Q: What chemical problem does this site pose? The target is pEK499-p136, a bacterial HEPN domain-containing protein, and the binder is an antibody Fv.

A: The surface is rich in glutamate and aspartate, interspersed with leucines and a few basic side chains. A binder has to cover the nonpolar patches without taking water from charged groups and leaving them unpaired. Every structure and binding effect described here is a computed prediction, not a measurement.

Q: Here is the target: MNYDHEKLLADFADRTLHNLQLMREIQKTQPEAKAFEVTQLINSLLGLLVFPKERYLDGIPEKTWEQLKAEGWLIPNVRSGCEPPPNLKEFLRLMRNAIAHFNIEFLPDQNNEIAGIRVWNKNRGVKNWEAELNLEQLEDIALRFVNILKETK

And here is the starting antibody: VH: EVQLVESGGGVVQPGRSLRLSCAASGFTFSNYAMHWVRQAPGKGLEWVAVIRRPLDIDYYADSVKGRFTISRDNSKSTLYLQMNNLRAEDTAVYYCARDNGDYYNASINQGYYIEYWGQGTLVTVSS VL: QSVLTQPPSVSAAPGQKVTISCSGSSSFIRRHPVSWYQQLPGTAPKLLIYDNNKRPSGIPDRFSGSKSGTSATLGITGLQTGDEADYYCGTTYRYFRITVFGGGTKLTVL

Numbering is sequential along each chain. Antibody residues carry HC or LC, for heavy or light chain, and unlabelled residues are the target's. What does HC Y104F + LC R30F + LC N52F do?

A: HC Y104, in CDR-H3, hydrogen-bonds to the G72 backbone and rests on L74. LC R30, in CDR-L1, forms a salt bridge with E113, while LC N52, in CDR-L2, grazes Q110 and N111. The design ranks worse than the start, which remains the incumbent, the best design so far. No reliable bound structure emerges. Phenylalanine can supply neither the hydroxyl nor the charge, but the edits cannot be judged separately.

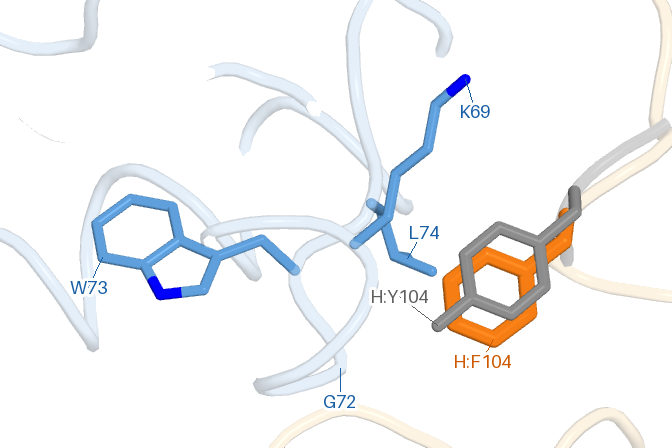
HC Y104F is shown near target K69, G72, W73 and L74, with the old side chain gray, the new one orange and target residues blue. Each close-up shows one of several predicted models, with close polar atoms joined by dashes; the description keeps to bonds found in a majority of the models.

Q: What about HC A106S?

A: This CDR-H3 alanine only brushes N77 and N134. Predicted affinity falls, and the edit is dropped. The model cannot place the antibody with confidence, and such faint contacts do not explain why.

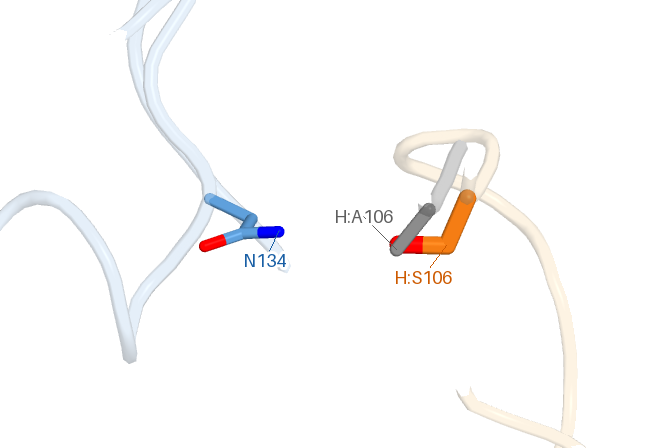
HC A106S is shown beside target N134.

Q: How does LC F96L fare?

A: The CDR-L3 phenylalanine lies against R24, Q27 and E37. The design ranks better and becomes the incumbent. Leucine keeps the contact with R24, while LC R94 comes off A115. A smaller aliphatic group may fit among these polar helix residues more easily than a rigid ring, although the contacts show no obvious gain.

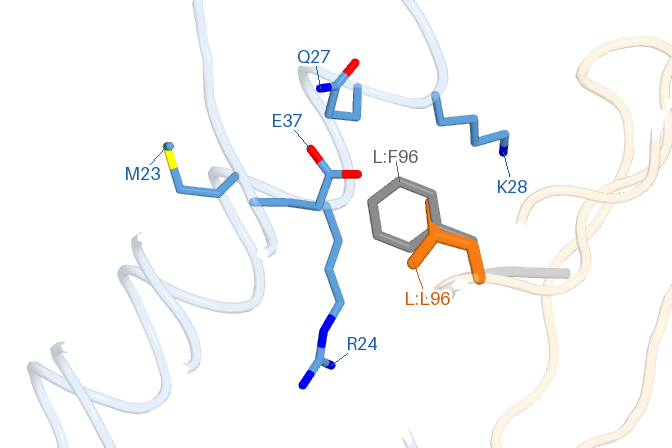
LC F96L is shown with target M23, R24, Q27, K28 and E37.

Q: And LC P33Y, added to that?

A: The proline, in CDR-L1, has no lasting contact with the target. This is a predicted gain, and the edit is carried forward. Tyrosine lies against Q110 and hydrogen-bonds to its backbone. Elsewhere, HC Y59 settles on R24, and LC K67 hydrogen-bonds to N111. The likely benefit is reach: the ring spans a gap to the target loop and brings a hydroxyl to an available backbone group.

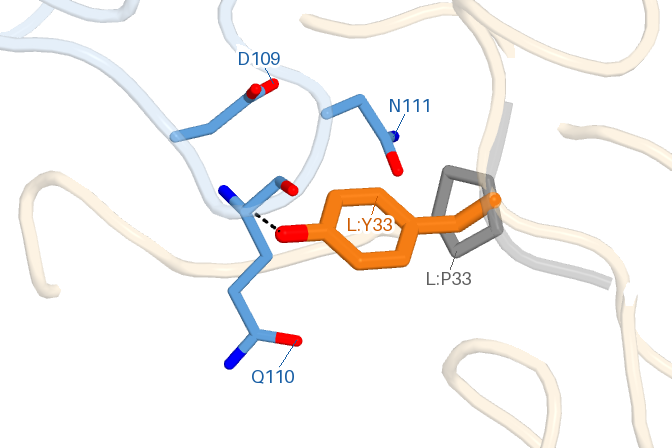
LC P33Y is shown with target D109, Q110 and N111.

Q: What happens with HC Y59W + LC R94P + LC L96M?

A: HC Y59, in CDR-H2, touches R24. In the incumbent's CDR-L3, LC R94 pairs with D109 and lies along A115 and L135, and LC L96 meets R24 and Q27. The design comes out far behind in the prediction and is discarded. Its binding geometry is uncertain. Proline removes a charge partner and constrains the loop backbone, a plausible cause, but the other edits may contribute.

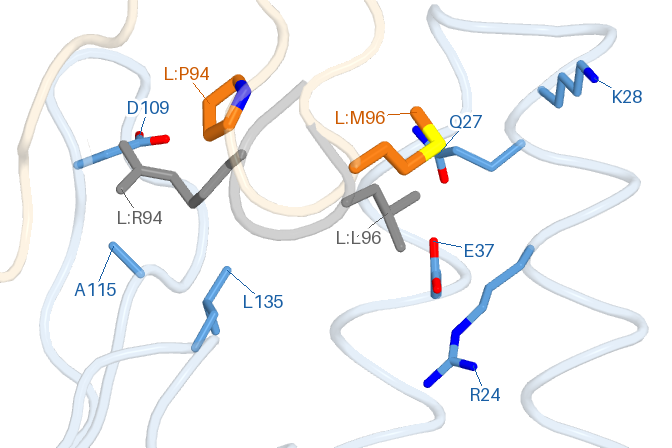
LC L96M and LC R94P are shown with target R24, Q27, K28, E37, D109, A115 and L135.

Q: What does HC Y103F do?

A: This CDR-H3 tyrosine rests on L74 and E136. The result is a predicted loss, so the incumbent stands. Phenylalanine keeps those contacts and adds D140. HC L55 gains contact with L143 as HC P54 loses it, and hydrogen bonds appear from the HC A106 backbone to N134 and from LC Y95 to R24. Added contacts evidently need not help, and these leave the loss unexplained.

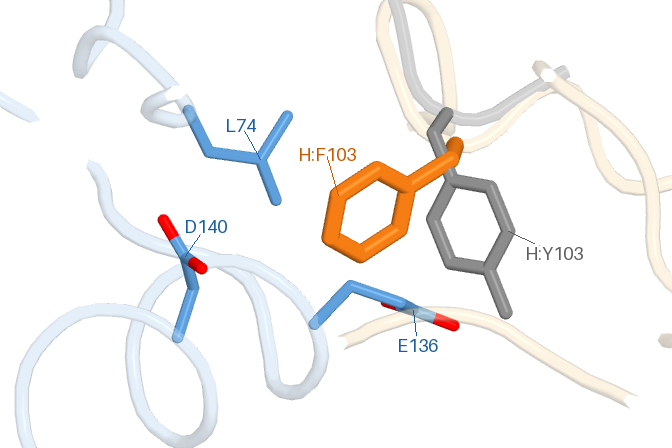
HC Y103F is shown with target L74, E136 and D140.

Q: How about HC Y104L + HC A106V + LC R31N?

A: HC Y104 holds the G72 backbone and L74, and HC A106 skims N134. LC R31, in CDR-L1, lies against F36 and E113, forms a salt bridge with E113, and makes a backbone hydrogen bond to N111. Predicted affinity falls sharply, and none of the edits is kept. No dependable complex is predicted. Losing the tyrosine hydroxyl and the arginine charge together could account for that, in unknown proportions.

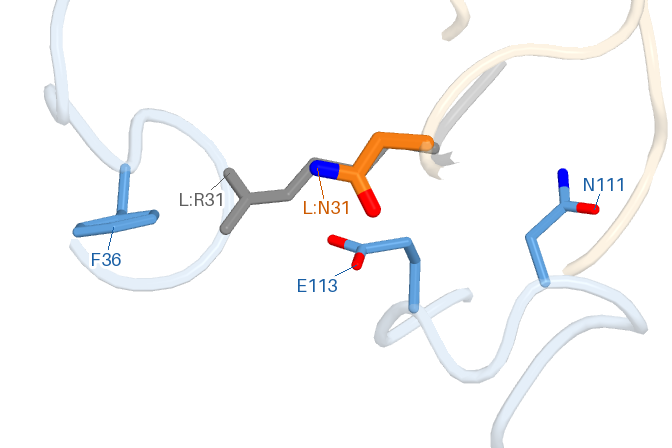
LC R31N is shown with target F36, N111 and E113, with the variant overlaid on the earlier design's pose.

Q: And HC E115L?

A: This CDR-H3 glutamate makes no stable contact with the target. The design ranks about the same, leaving the incumbent in place. Leucine finds no partner either, and HC Y59 slips off R24. Removing a negative charge probably does little this far from the acidic surface.

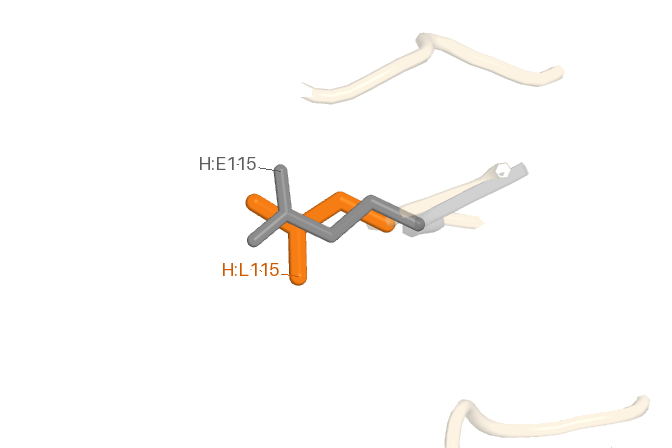
HC E115L is shown, with no target residue near enough to draw.

Q: What comes of LC R31D?

A: Here the arginine that pairs with E113 and touches F36 and N111 is changed alone. The design ranks far worse and is set aside. Aspartate puts a negative charge next to E113 and keeps none of the old contacts, though LC Y95 gains a hydrogen bond to E139. Attraction has probably turned into repulsion.

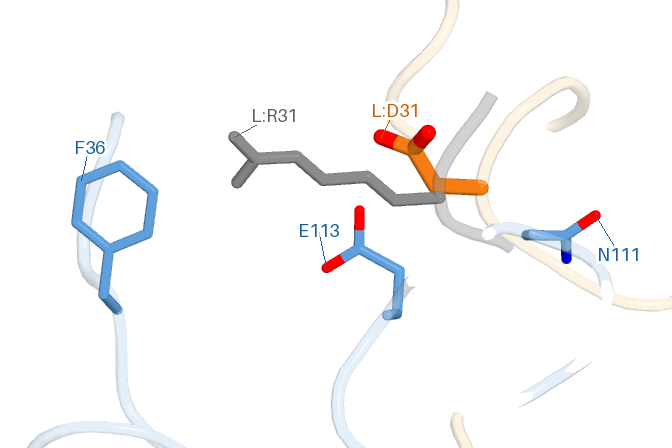
LC R31D is shown with target F36, N111 and E113.

Q: What about HC Y59K + LC R94Y + LC Y95S?

A: HC Y59 sits on R24, and LC R94 bridges to D109 beside A115 and L135. LC Y95, in CDR-L3, spreads across E37, L41, L135, E136 and E139, with a backbone hydrogen bond to E136. The predicted loss is large, and the incumbent stays. The antibody's placement is unresolved. Serine cannot cover what the ring covered, tyrosine cannot replace a salt bridge, and lysine may repel R24. Any of these could be responsible.

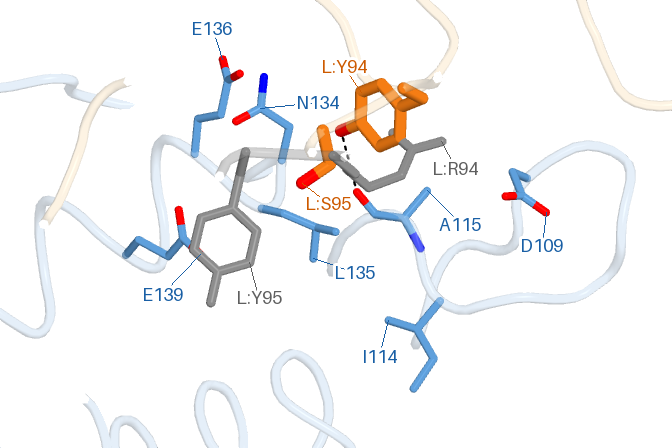
LC Y95S and LC R94Y are shown with target D109, I114, A115, N134, L135, E136 and E139.

Q: How does LC R31S compare with the incumbent?

A: It replaces the same arginine beside F36, N111 and E113. The design comes out behind in the prediction and is not kept. Serine still touches E113 but cannot form the salt bridge, and LC F28 loses contact with P31. The penalty is smaller than with aspartate, which suggests that losing the long cation costs something and adding an anion costs more.

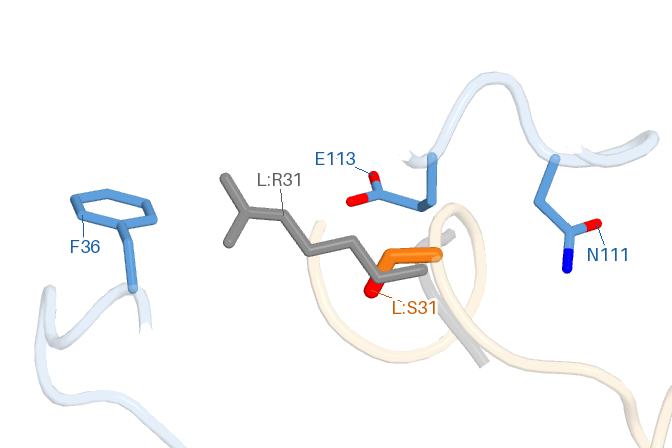
LC R31S is shown with target F36, N111 and E113.

Q: What does HC N109H + LC Y93T + LC R97K do?

A: HC N109, in CDR-H3, hydrogen-bonds to the Q110 backbone. In CDR-L3, LC Y93 leans on Q27 and LC R97 pairs with E136. Predicted affinity falls a long way, so the incumbent holds. Lysine preserves the salt bridge, but histidine and threonine both lose touch with the target. The bridge from HC D62 to K28 also goes, while LC Y95 gains a hydrogen bond to E139. The lost contacts may add up, though no edit is isolated.

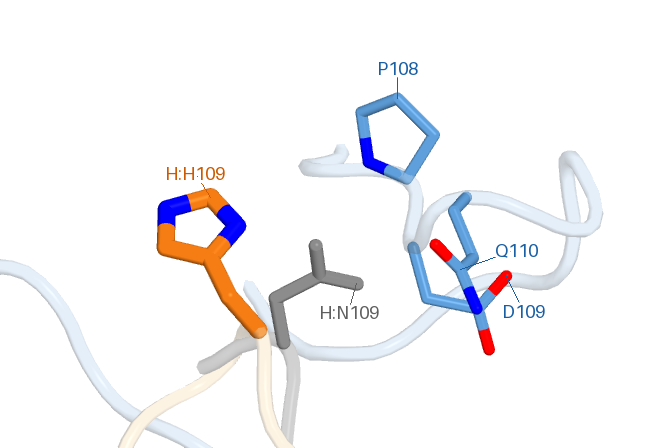
HC N109H is shown with target P108, D109 and Q110.

Q: And LC R30M?

A: This arginine also forms a salt bridge with E113. Predicted affinity is essentially unchanged, and the edit is not adopted. Methionine only grazes N111, and HC Y59 leaves R24. The bridge seems dispensable, perhaps because LC R31 still pairs with E113. Neighboring arginines can share a partner without being equally valuable.

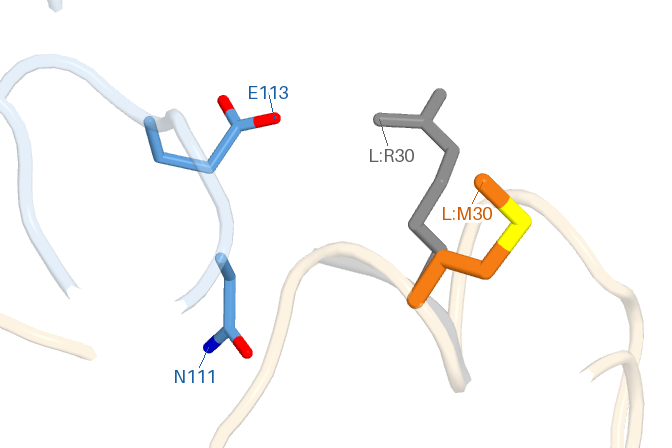
LC R30M is shown with target N111 and E113.

Q: What about HC L55S?

A: The leucine, in CDR-H2, makes only glancing contact with N147. The design comes out level in the prediction, and the incumbent remains. Serine has no steady partner, HC P54 comes off L143, and LC R94 gains a hydrogen bond to the I114 backbone. This side chain probably contributes little directly.

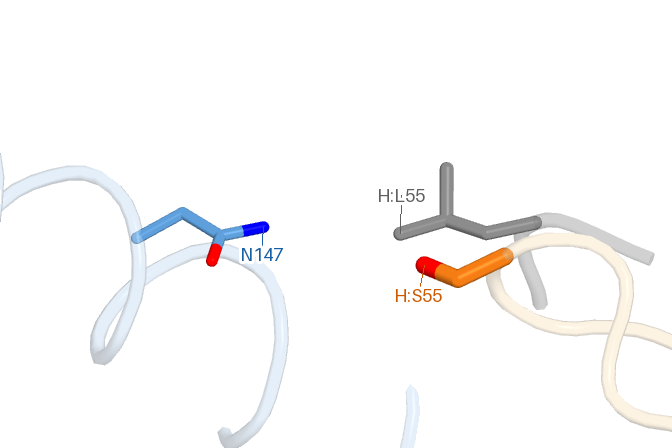
HC L55S is shown beside target N147.

Q: How does HC L55P + HC I57L + HC Y103F fare?

A: HC L55 skims N147, and nearby HC I57 lightly touches R24, E139 and L143. HC Y103 rests on L74 and E136. The design comes out ahead in the prediction and becomes the incumbent. Proline makes no steady contact, leucine grazes E139 and L143, and phenylalanine rests on E136.

The larger changes are next door in CDR-H2. HC R52 gains a salt bridge to E136. HC R53 gives up its hydrogen bond to the G72 backbone, settles on L74 and pairs with D140, while HC P54 leaves E139 and D140. The loop may now present its arginines better to the acidic helix. HC Y103F ranks worse alone, so it either depends on its companions or is outweighed by them.

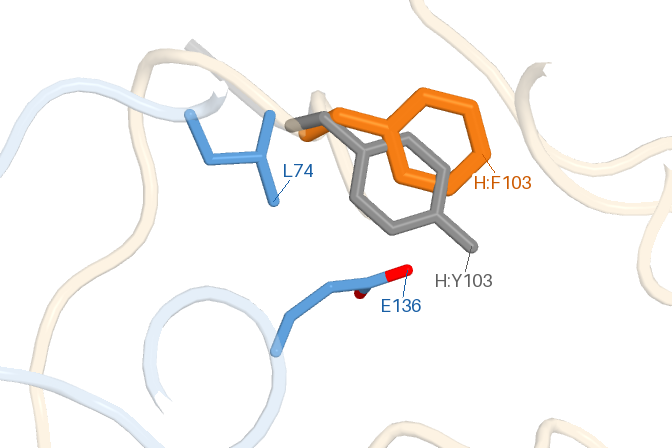
HC Y103F is shown with target L74 and E136.

Q: What happens with HC R52H + HC R53I + HC I108Q?

A: HC R52 pairs with E136 and E139. HC R53 pairs with those and D140, and also touches L74. HC I108, in CDR-H3, nestles against L107, A115 and N134. The design ranks far worse and is discarded. The model gives no trustworthy arrangement of the complex. The edits remove charge facing the acidic helix and put an amide on a largely nonpolar patch, and either could be costly.

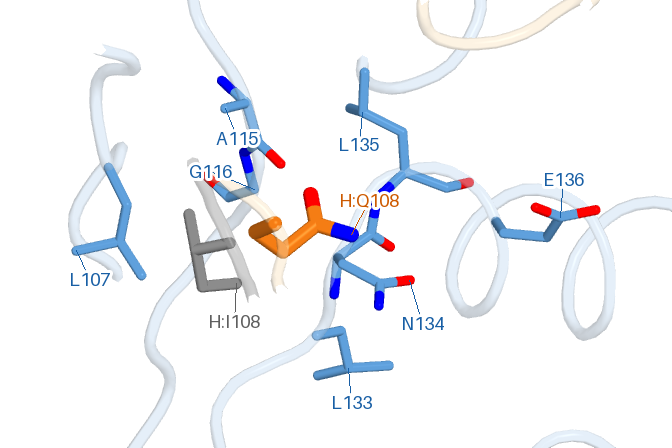
HC I108Q is shown with target L107, A115, G116, L133, N134, L135 and E136, with the variant overlaid on the earlier design's pose.

Q: Which design is best overall?

A: The one carrying LC F96L + LC P33Y + HC L55P + HC I57L + HC Y103F. It ranks far better than the start, and its interface is predicted with confidence.

Its sequence is: VH: EVQLVESGGGVVQPGRSLRLSCAASGFTFSNYAMHWVRQAPGKGLEWVAVIRRPPDLDYYADSVKGRFTISRDNSKSTLYLQMNNLRAEDTAVYYCARDNGDFYNASINQGYYIEYWGQGTLVTVSS VL: QSVLTQPPSVSAAPGQKVTISCSGSSSFIRRHYVSWYQQLPGTAPKLLIYDNNKRPSGIPDRFSGSKSGTSATLGITGLQTGDEADYYCGTTYRYLRITVFGGGTKLTVL

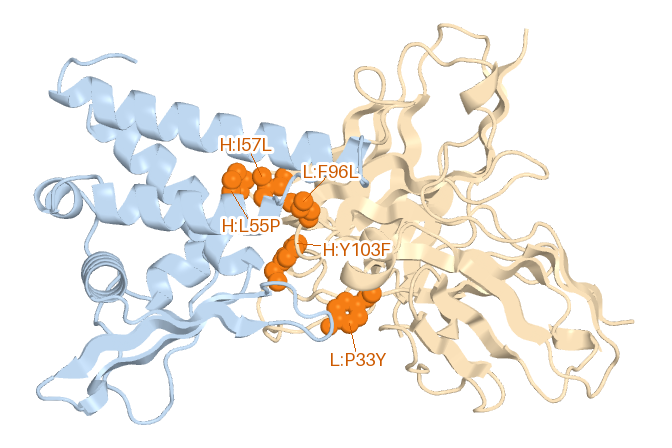
The whole final complex is shown with the target pale blue, the binder pale orange and the side chains that differ from the start as orange spheres.

Q: So what does this target want from a binder?

A: The predictions favor long, positively charged side chains facing its acidic groups. The clearest case is LC R31 at E113, whereas LC R30 can give up its charge at little predicted cost. HC R52, HC R53 and LC R97 engage the helix bearing E136, E139 and D140, and LC R94 meets D109, though these arginines change only in combinations.

Single edits favor tyrosine at LC 33, reaching the Q110 backbone, and leucine over phenylalanine at LC 96, against R24. With less direct support, the models favor keeping the LC Y95 ring over L41 and L135, the HC Y104 hydroxyl at G72, and nonpolar HC I108 on L107 and A115. They favor HC Y103F only alongside HC L55P + HC I57L. They disfavor serine at HC 106, stripping several established contacts at once, and a short side chain at LC 31, especially an acidic one.